Researcher: The target is the iron-sulfur cluster insertion protein ErpA from Syntrophus: MMILDVTEKADAAIRQFLENRTGSSTIRILRQNALGPGLAMVIDEPGEKDLTVTVRNIVFAINRDLLNKARPIRIDFVEYGGRKGFLLTSSLPTGGCG

The starting antibody Fv, numbered sequentially along its heavy chain (HC) and its light chain (LC), is: VH: QVQLQESGPGLVKPSETLSLTCTVSGFSVSKGDWHWVRQAPGKGLEWLGVIRRNGDTKYNTPFTSRLTISVDTSKNQFSLKLSSVTAADTAVYYCAREMASGSLHWGQGTLVTVSS VL: EIVLTQSPDFQSVTPKEKVTITCRASQSIFMNLHWYQQKPDQSPKLLIKHGFSLMSGIPSRFSGSGSGTDFTLTINSLEAEDAATYYCQQAFNGLVTFGQGTKLEIK

Folding the sequences together gives this model.
């Protein structure tokens, strides 16, 4: 189906996030360099080897190799314990091999 | 390759207006968002304000009554005017371009001394 | 207004040691924090954008982590050339703020 699934709640939150900016904005999905296996969402222009995907008129970019390893990617906006935040899930291995 | 160069008088008398210009090369001033930032000797970075490509301006709260940022598209420049200066306004002044990420691409900076 | 508070204000460090500098935002900025290095009489130099993305040409001993409100810049094995003042910066709300700076000196 879709390689990137953005929920309605995530879409609304991203739009609020972008409302104070001028010019075109792309949401770039990156793999964090820290010890965690997660993905991060940032505002930036696409990288040289990125593919772009448009969901509800928001442009997302992600490195081709990362996308192949991580698809399907889901972006949700959730509330837990009074905190709100984005939840990015993917097919990336969680690690655990010693 | 975008380059930013600040210019203006290095010495300004108290109560007068500090006026600086940033000349932009390699990019149209009409297509960017342009910032001024200053740094008093031995102190940290202080954001002054921005002029956006649509002409909107936003100024840091302490400067709203004294600061004007403007664009001259015919010269590919943007400018800063800070009125009623005091010795507290002595600083290196930087112009900067806002990148897509929200980080800044900086000019070289120019020292302005406010002294009688 | 989004306030960024750095810690420590000053640190004197022996070469090859690990250095950690923190930046705390007064409200969530997600990953939208950038780190700069500034040497005397120079413009700030962008080291890391978005909390963790190392800029081209920056030595791999520099790294960044964090999200939301708490961010960390790490220098894994300090070199003498790393003596400088470090600033965090955000523009998440369309306005710019900087941390107060952290000065690193070599013992």
């Amino acid at each position: 189906m879709m390689i990137l699934d953005v929920t309605e709640k995530a879409d609304a939150a991203i739009r609020q996030f972008l409302e104070n900016r001028t010019g075109s904005s792309t949401i770039r999905i990156l793999r964090q360099n820290a010890l965690g296996p997660g993905l991060a969402m940032v505002i930036d222009e696409p990288g040289e080897k990125d593919l772009t995907v448009t969901v509800r008129n928001i442009v997302f970019a992600i490195n081709r190799d990362l996308l192949n390893k991580a698809r399907p990617i889901r972006i949700d906006f959730v509330e837990y314990g009074g905190r709100k935040g984005f939840l990015l899930t993917s097919s990336l291995p969680t690690g655990g091999c010693g | 390759q975008v380059q930013l160069q600040e210019s203006g008088p290095g010495l300004v008398k108290p109560s007068e207006t500090l006026s600086l210009t940033c000349t932009v090369s390699g990019f149209s001033v009409s297509k960017g968002d342009w910032h001024w930032v200053r740094q008093a000797p031995g102190k940290g970075l202080e954001w002054l304000g921005v002029i956006r490509r649509n002409g909107d301006t936003k100024y840091n709260t302490p400067f709203t009554s004294r600061l004007t940022i403007s664009v001259d598209t015919s010269k590919n420049q943007f400018s800063l005017k800070l009125s009623s200066v005091t010795a507290a306004d002595t600083a290196v002044y930087y112009c900067a371009r806002e990148m897509a990420s929200g980080s800044l691409h900086w000019g070289q900076g120019t020292l302005v001394t406010v002294s009688s | 207004e989004i306030v960024l508070t750095q810690s420590p204000d000053f640190q004197s460090v022996t070469p090859k040691e690990k250095v950690t500098i923190t930046c705390r935002a007064s409200q969530s900025i997600f990953m939208n924090l950038h780190w700069y290095q500034q040497k005397p009489d120079q413009s700030p130099k962008l080291l890391i954008k978005h909390g963790f993305s190392l800029m081209s040409g920056i030595p791999s001993r520099f790294s960044g982590s964090g999200s939301g409100t708490d961010f960390t810049l790490t220098i894994n094995s300090l070199e003498a050339e790393d003596a400088a003042t470090y600033y965090c910066q955000q523009a998440f709300n369309g306005l710019v703020t900087f941390g107060q700076g952290t000065k690193l000196e070599i013992k």

Modeller: All structures and outcomes here are computed predictions, and none is confirmed by experiment.

Researcher: The first trial is HC Ala100→Thr, in CDR-H3, where the alanine rests against target Asp44 and Glu45. What happens?

Modeller: The replacement is predicted to stabilize the complex and is carried forward. The pose shifts, leaving threonine only grazing target Asp44, which loses its salt bridge with LC Lys49 and its packing with LC His50. HC Ser101 gains a backbone hydrogen bond to that aspartate, and LC Phe30 reaches target Ile27 and Ile43. The benefit may lie in this rearrangement more than in threonine's own contact.

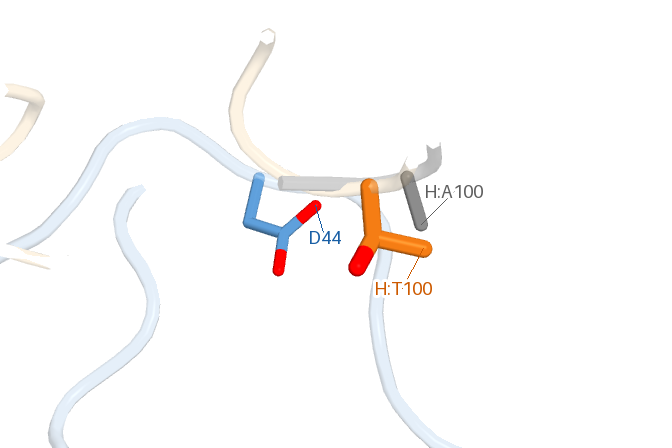
HC Ala100→Thr beside target Asp44, with the old binder laid onto the new pose, the old side chain in gray, the new in orange and the target in blue. Here and below, any dashes link polar atoms that lie close in one sampled model; a bond that most other predictions lack is treated as absent in the text.

Researcher: What about HC Met99→Ser next door? The methionine has no lasting contact with the target.

Modeller: It ranks worse, so methionine stays. Serine makes no steady contact either, but the pose moves and the contacts just gained by HC Ser101 and LC Phe30 disappear. HC Asn54 meets target Thr22, while target Arg21 pairs with HC Glu98 but also nears the like charge of HC Arg52. Methionine may help shape the loop.

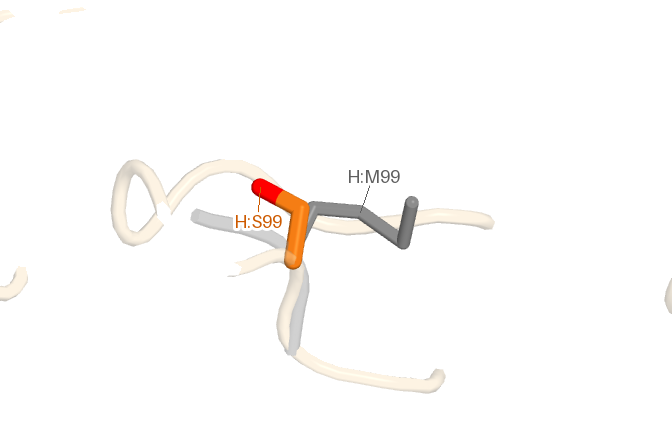
HC Met99→Ser, with the old binder laid onto the new pose and no target residue near enough to draw.

Researcher: The next trial combines HC Asp33→Glu, HC Thr100→Ala, LC Met31→Tyr and LC Met55→Gln. LC Met31, in CDR-L1, lies against target Ala40 and shares a backbone hydrogen bond with target Met41. The threonine grazes target Asp44, and the other two have no steady partner.

Modeller: Together they rank better, and all four enter the best design so far. In a shifted pose, LC Tyr31 hydrogen-bonds to target Gln32 and covers it along with Ala40 and Val42. HC Glu33 hydrogen-bonds to target Thr22, and HC Ala100 meets target Asp44 and Glu45, its backbone bonding to Arg21. LC Gln55 stays out of contact.

LC Lys49 and His50 re-engage target Asp44, and the histidine bonds to the backbone of target Ile43. HC Ser101 loses its bond, and LC Phe30 leaves target Ile27 and Met41. Tyrosine's broad ring and glutamate's longer reach plausibly help, but no single replacement can take the credit.

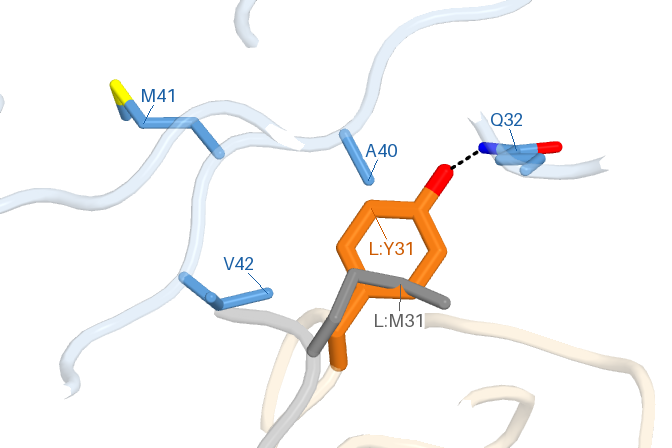
LC Met31→Tyr with target Gln32, Ala40, Met41 and Val42.

Researcher: How do HC Glu98→Ser, LC Tyr31→Leu, LC Asn32→Phe and LC His50→Asn fare together? The glutamate forms a salt bridge with target Arg21, and the tyrosine spans target Gln32, Ala40 and Val42. The asparagine brushes target Phe17 and Ile43, and the histidine engages target Val42 through Asp44.

Modeller: They are predicted to destabilize the complex and are dropped. LC Phe32 settles against target Val42 and Ile43, but the salt bridge goes, and LC Leu31 and Asn50 keep only target Val42. The added hydrophobic contact probably cannot repay the lost polar bonds.

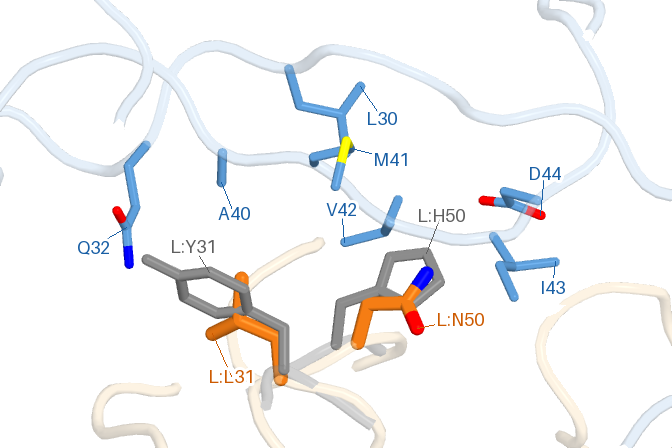
LC Tyr31→Leu and LC His50→Asn with target Leu30, Gln32 and Ala40 through Asp44.

Researcher: And LC Asn32→Met alone, at that light contact with target Phe17 and Ile43?

Modeller: The variant ranks worse. Methionine only skims target Phe17 and Arg21. HC Ala100 gains a backbone bond to target Glu45, but LC Tyr31 stops packing against target Gln32, so the longer side chain may disturb its neighbour.

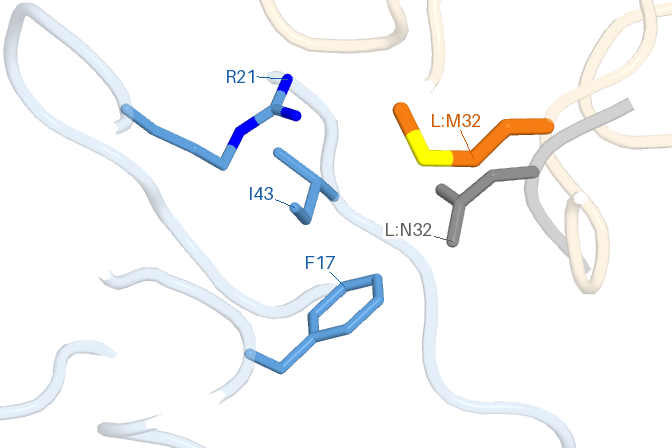
LC Asn32→Met with target Phe17, Arg21 and Ile43.

Researcher: HC Arg97, in CDR-H3, has no steady target partner. What does HC Arg97→Ser do?

Modeller: It is predicted to destabilize the complex. Serine has no partner either, and LC Phe30 loses target Phe86. The local contacts do not explain this, though arginine might support the loop.

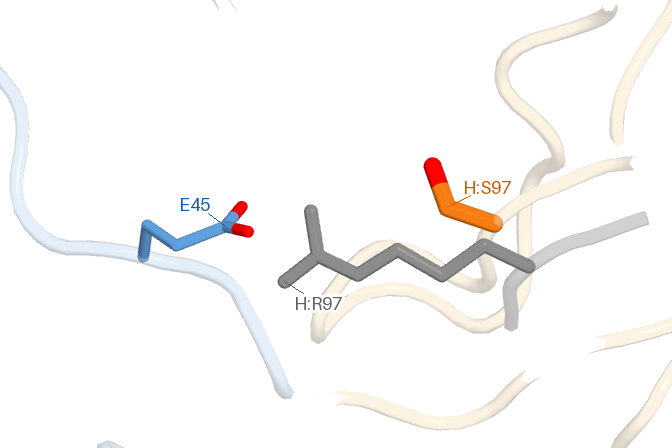
HC Arg97→Ser with target Glu45.

Researcher: In CDR-L3, LC Phe92 leans on target Phe17. How about LC Phe92→Trp?

Modeller: Tryptophan ranks worse, even though it keeps target Phe17 and adds Ile43 and Phe86. The contacts offer no clear cause. Perhaps the larger ring fits this hydrophobic patch less comfortably.

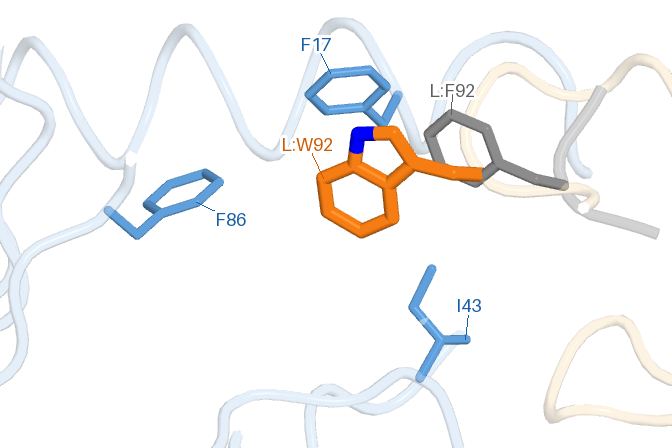
LC Phe92→Trp with target Phe17, Ile43 and Phe86.

Researcher: Next come HC Glu33→Arg, HC Arg53→Lys, HC Ala100→Asp and LC Asn93→Gly. The glutamate bonds to target Thr22, and HC Arg53 has no steady contact. The alanine meets target Arg21, Asp44 and Glu45, and the asparagine brushes target Asn20.

Modeller: This set ranks far worse. HC Lys53 reaches target Thr22, but HC Arg33 loses the hydrogen bond there and sits near target Arg21. HC Asp100 keeps alanine's contacts and adds a backbone bond to target Glu45, yet brings its negative charge close to that glutamate. Repulsion at either site is a likely cost.

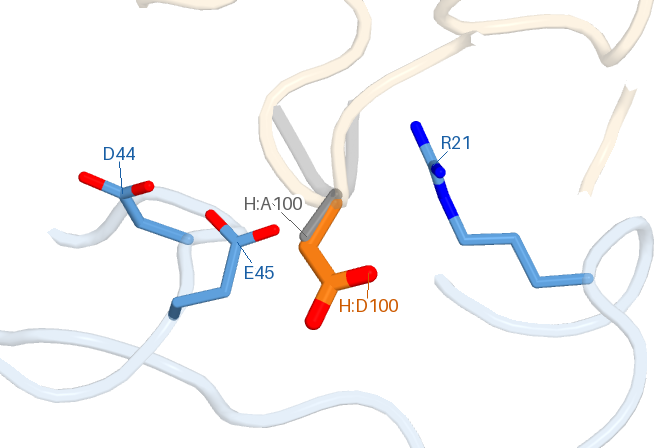
HC Ala100→Asp with target Arg21, Asp44 and Glu45.

Researcher: What of LC Ser53→Val, in CDR-L2, where serine makes no regular contact?

Modeller: Valine is predicted to stabilize the complex and joins the best design so far. It lightly touches target Leu30. A small nonpolar group may extend the hydrophobic surface beside LC Phe52, although so faint a contact is only a partial explanation.

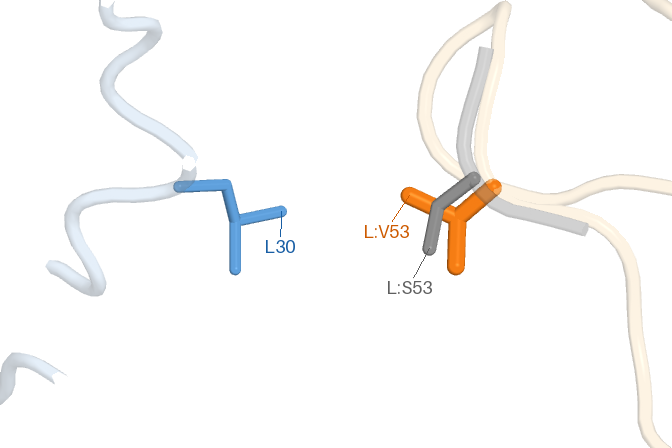
LC Ser53→Val with target Leu30.

Researcher: Now take HC Arg53→Glu, HC Ala100→Gly, LC Phe52→Tyr and LC Val53→Thr. The arginine skims target Gly23, and the alanine rests on target Asp44 and Glu45. The phenylalanine covers target Leu30, Gln32 and Ala40, with the valine grazing that leucine.

Modeller: The combination is predicted to destabilize the complex greatly. Neither new LC residue holds a contact, HC Glu53 and Gly100 touch the target only faintly, and LC His50 loses a hydrogen bond to target Asp44. HC Arg52 and Lys58 reach target Asn20, but the arginine also nears the like charge of target Arg21. Lost CDR-L2 packing is one plausible cause among several.

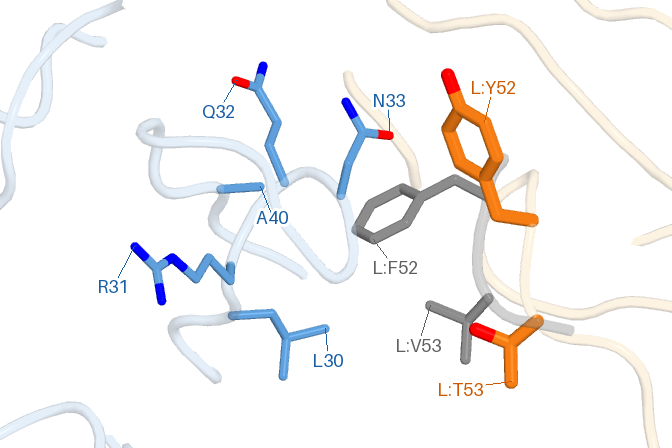
LC Phe52→Tyr and LC Val53→Thr with target Leu30 through Asn33 and Ala40.

Researcher: LC Phe30 sits against target Phe17 and Phe86. What follows from LC Phe30→Gly?

Modeller: The design ranks worse. Glycine reaches neither ring, and a new backbone bond from HC Ala100 to target Arg21 apparently does not make up for the aromatic packing.

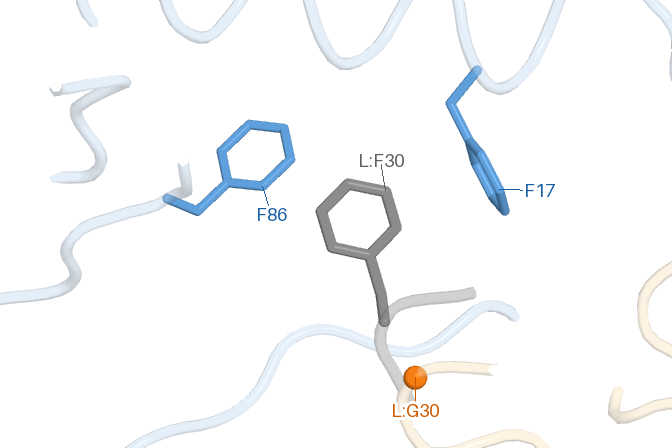
LC Phe30→Gly with target Phe17 and Phe86.

Researcher: And HC Asn54→Ser, at a CDR-H2 position with no steady contact?

Modeller: It ranks about the same, and asparagine stays. Serine also finds no partner, which may explain the tolerance. HC Ala100 gains the backbone bond to target Arg21 with no evident benefit.

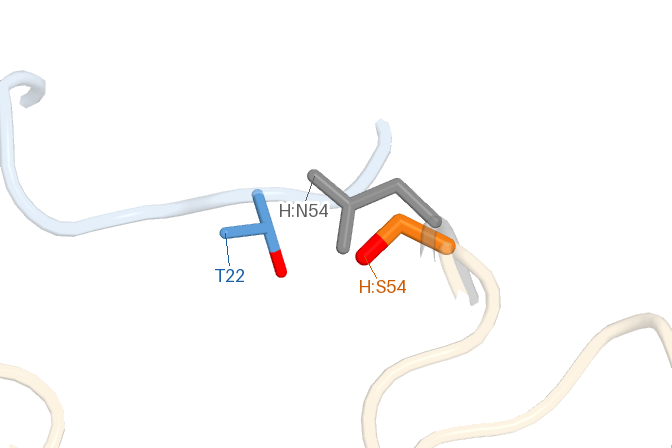
HC Asn54→Ser with target Thr22.

Researcher: In the best design so far, LC Tyr31 hydrogen-bonds to target Gln32 and lies over Ala40 and Val42. How does LC Tyr31→Glu compare?

Modeller: Glutamate is predicted to destabilize the complex. Only the contact with target Ala40 remains, and a charged group probably suits this largely nonpolar strand poorly.

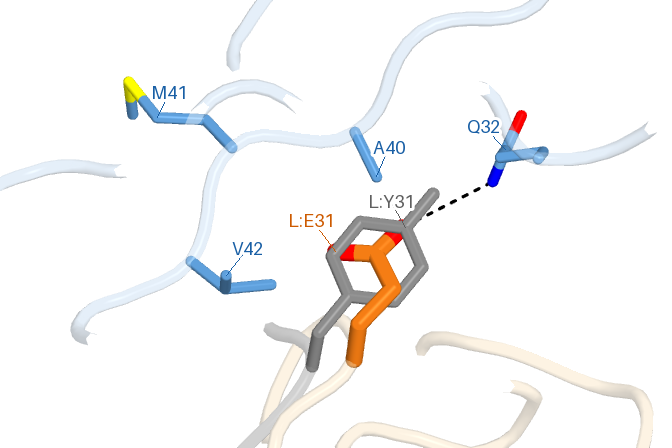
LC Tyr31→Glu with target Gln32, Ala40, Met41 and Val42.

Researcher: Another trial joins HC Ala100→Asp, LC Phe30→Leu, LC Tyr31→Phe and LC Phe92→Tyr. The alanine adjoins target Asp44 and Glu45, and the tyrosine sits as just described. Both phenylalanines touch target Phe17, with LC Phe30 also on target Phe86.

Modeller: That variant ranks far worse. HC Asp100 bonds through its backbone to target Arg21 but again nears the charge of target Glu45. LC Leu30 loses both aromatic partners, LC Phe31 meets target Gln32 and Ala40 without a hydrogen bond, and LC Tyr92 keeps target Phe17. HC Arg53 gains target Thr22, while LC His50 stops packing against target Asp44. Repulsion and lost contacts may both contribute.

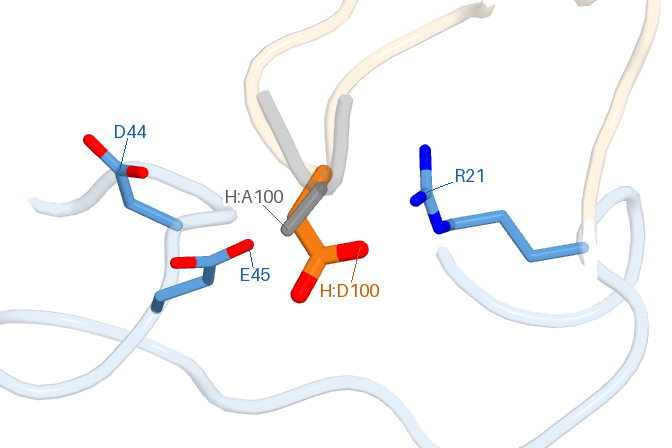
HC Ala100→Asp with target Arg21, Asp44 and Glu45.

Researcher: What about LC Tyr31→Leu by itself, facing target Gln32, Ala40 and Val42?

Modeller: Leucine ranks worse and retains only target Val42. Taken with the glutamate result, this suggests that the site favors a ring long enough to span the patch, with a polar tip for target Gln32.

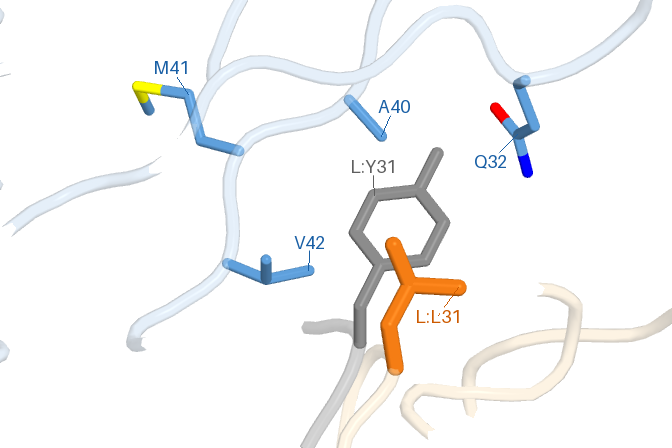
LC Tyr31→Leu with target Gln32, Ala40, Met41 and Val42.

Researcher: HC Arg52, in CDR-H2, lies against target Thr22. What does HC Arg52→Tyr give?

Modeller: Predicted stability is essentially unchanged, so arginine remains. Tyrosine meets the same threonine, and HC Ala100 picks up the backbone bond to target Arg21. This contact seems not to need a positive charge.

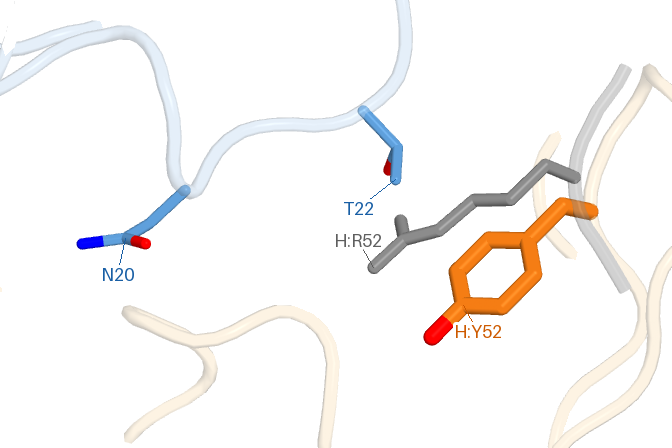
HC Arg52→Tyr with target Asn20 and Thr22.

Researcher: LC His50, in CDR-L2, nestles against target Val42 and Asp44 and hydrogen-bonds to the aspartate. How does LC His50→Lys fare?

Modeller: It is predicted to destabilize the complex severely. The antibody can no longer be placed reliably, so there are no new contacts to interpret. Lysine might seem a natural partner for aspartate, but histidine's compact ring may supply a fit that a flexible chain cannot.

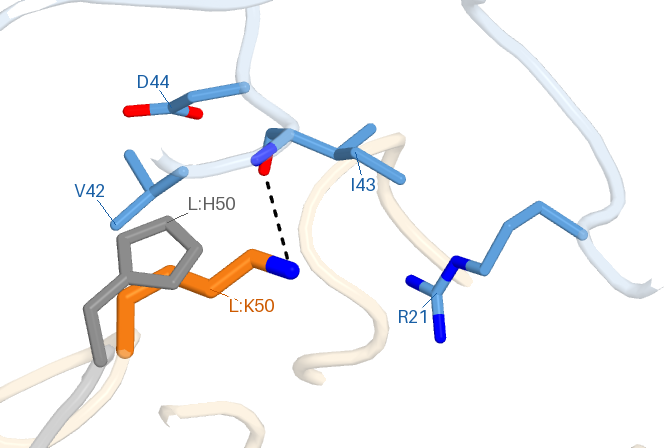
LC His50→Lys with target Arg21, Val42, Ile43 and Asp44.

Researcher: Consider HC Ala100→Asp with LC Phe30→Gly, LC Phe92→Met and LC Asn93→Thr. The alanine borders target Asp44 and Glu45, the phenylalanines between them cover target Phe17 and Phe86, and the asparagine brushes target Asn20.

Modeller: The result ranks far worse. None of the new LC residues holds a contact. HC Asp100 makes backbone bonds to target Arg21 and Glu45 but sits near the latter's charge. At target Asp44, LC Lys49 gains packing and LC His50 loses its hydrogen bond. Lost aromatic packing and repulsion are likely causes, though their shares cannot be separated.

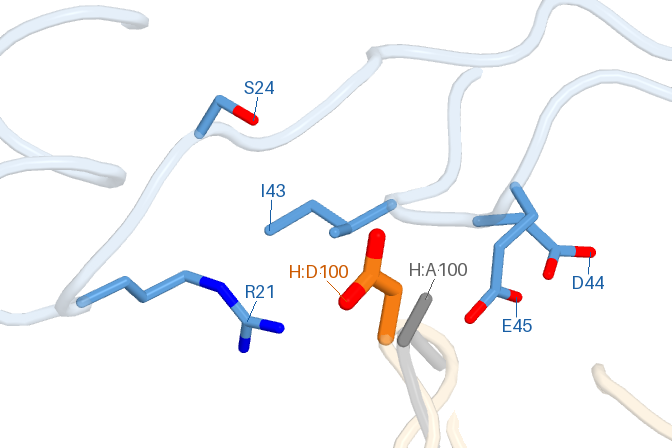
HC Ala100→Asp with target Arg21, Ser24, Ile43, Asp44 and Glu45.

Researcher: Which design is best overall?

Modeller: The one carrying HC Asp33→Glu, LC Met31→Tyr, LC Ser53→Val and LC Met55→Gln, with alanine back at HC position 100. It ranks far better than the start, and its interface is predicted with moderate confidence.

Its sequence is: VH: QVQLQESGPGLVKPSETLSLTCTVSGFSVSKGEWHWVRQAPGKGLEWLGVIRRNGDTKYNTPFTSRLTISVDTSKNQFSLKLSSVTAADTAVYYCAREMASGSLHWGQGTLVTVSS VL: EIVLTQSPDFQSVTPKEKVTITCRASQSIFYNLHWYQQKPDQSPKLLIKHGFVLQSGIPSRFSGSGSGTDFTLTINSLEAEDAATYYCQQAFNGLVTFGQGTKLEIK

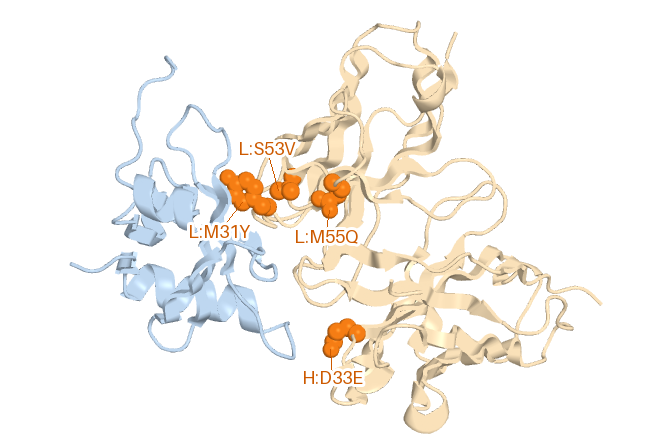
The whole final complex, with the target in pale blue, the binder in pale orange and the side chains that differ from the start as orange spheres.

Researcher: So what does this target want from a binder?

Modeller: The predictions favor an aromatic light-chain surface: LC Phe30 and Phe92 at the patch formed by target Phe17 and Phe86, and LC Tyr31 across target Ala40 and Val42 with a hydrogen bond to Gln32. LC Phe52 and a small nonpolar LC Val53 face target Leu30, while LC His50 and Lys49 hold target Asp44.

On the heavy chain, they favor a small uncharged side chain, alanine or threonine, at HC position 100 beside the target's acidic loop. HC Glu33 supplies a hydrogen bond to target Thr22, where either arginine or tyrosine at HC position 52 can pack. HC Arg97, HC Met99 and LC Asn32 are best kept despite having little direct contact.

They disfavor removing the rings at LC positions 30 and 31, tryptophan at LC position 92 and especially lysine at LC position 50. Like charges near target Arg21 or Glu45 also look worth avoiding, although they appear only alongside other changes.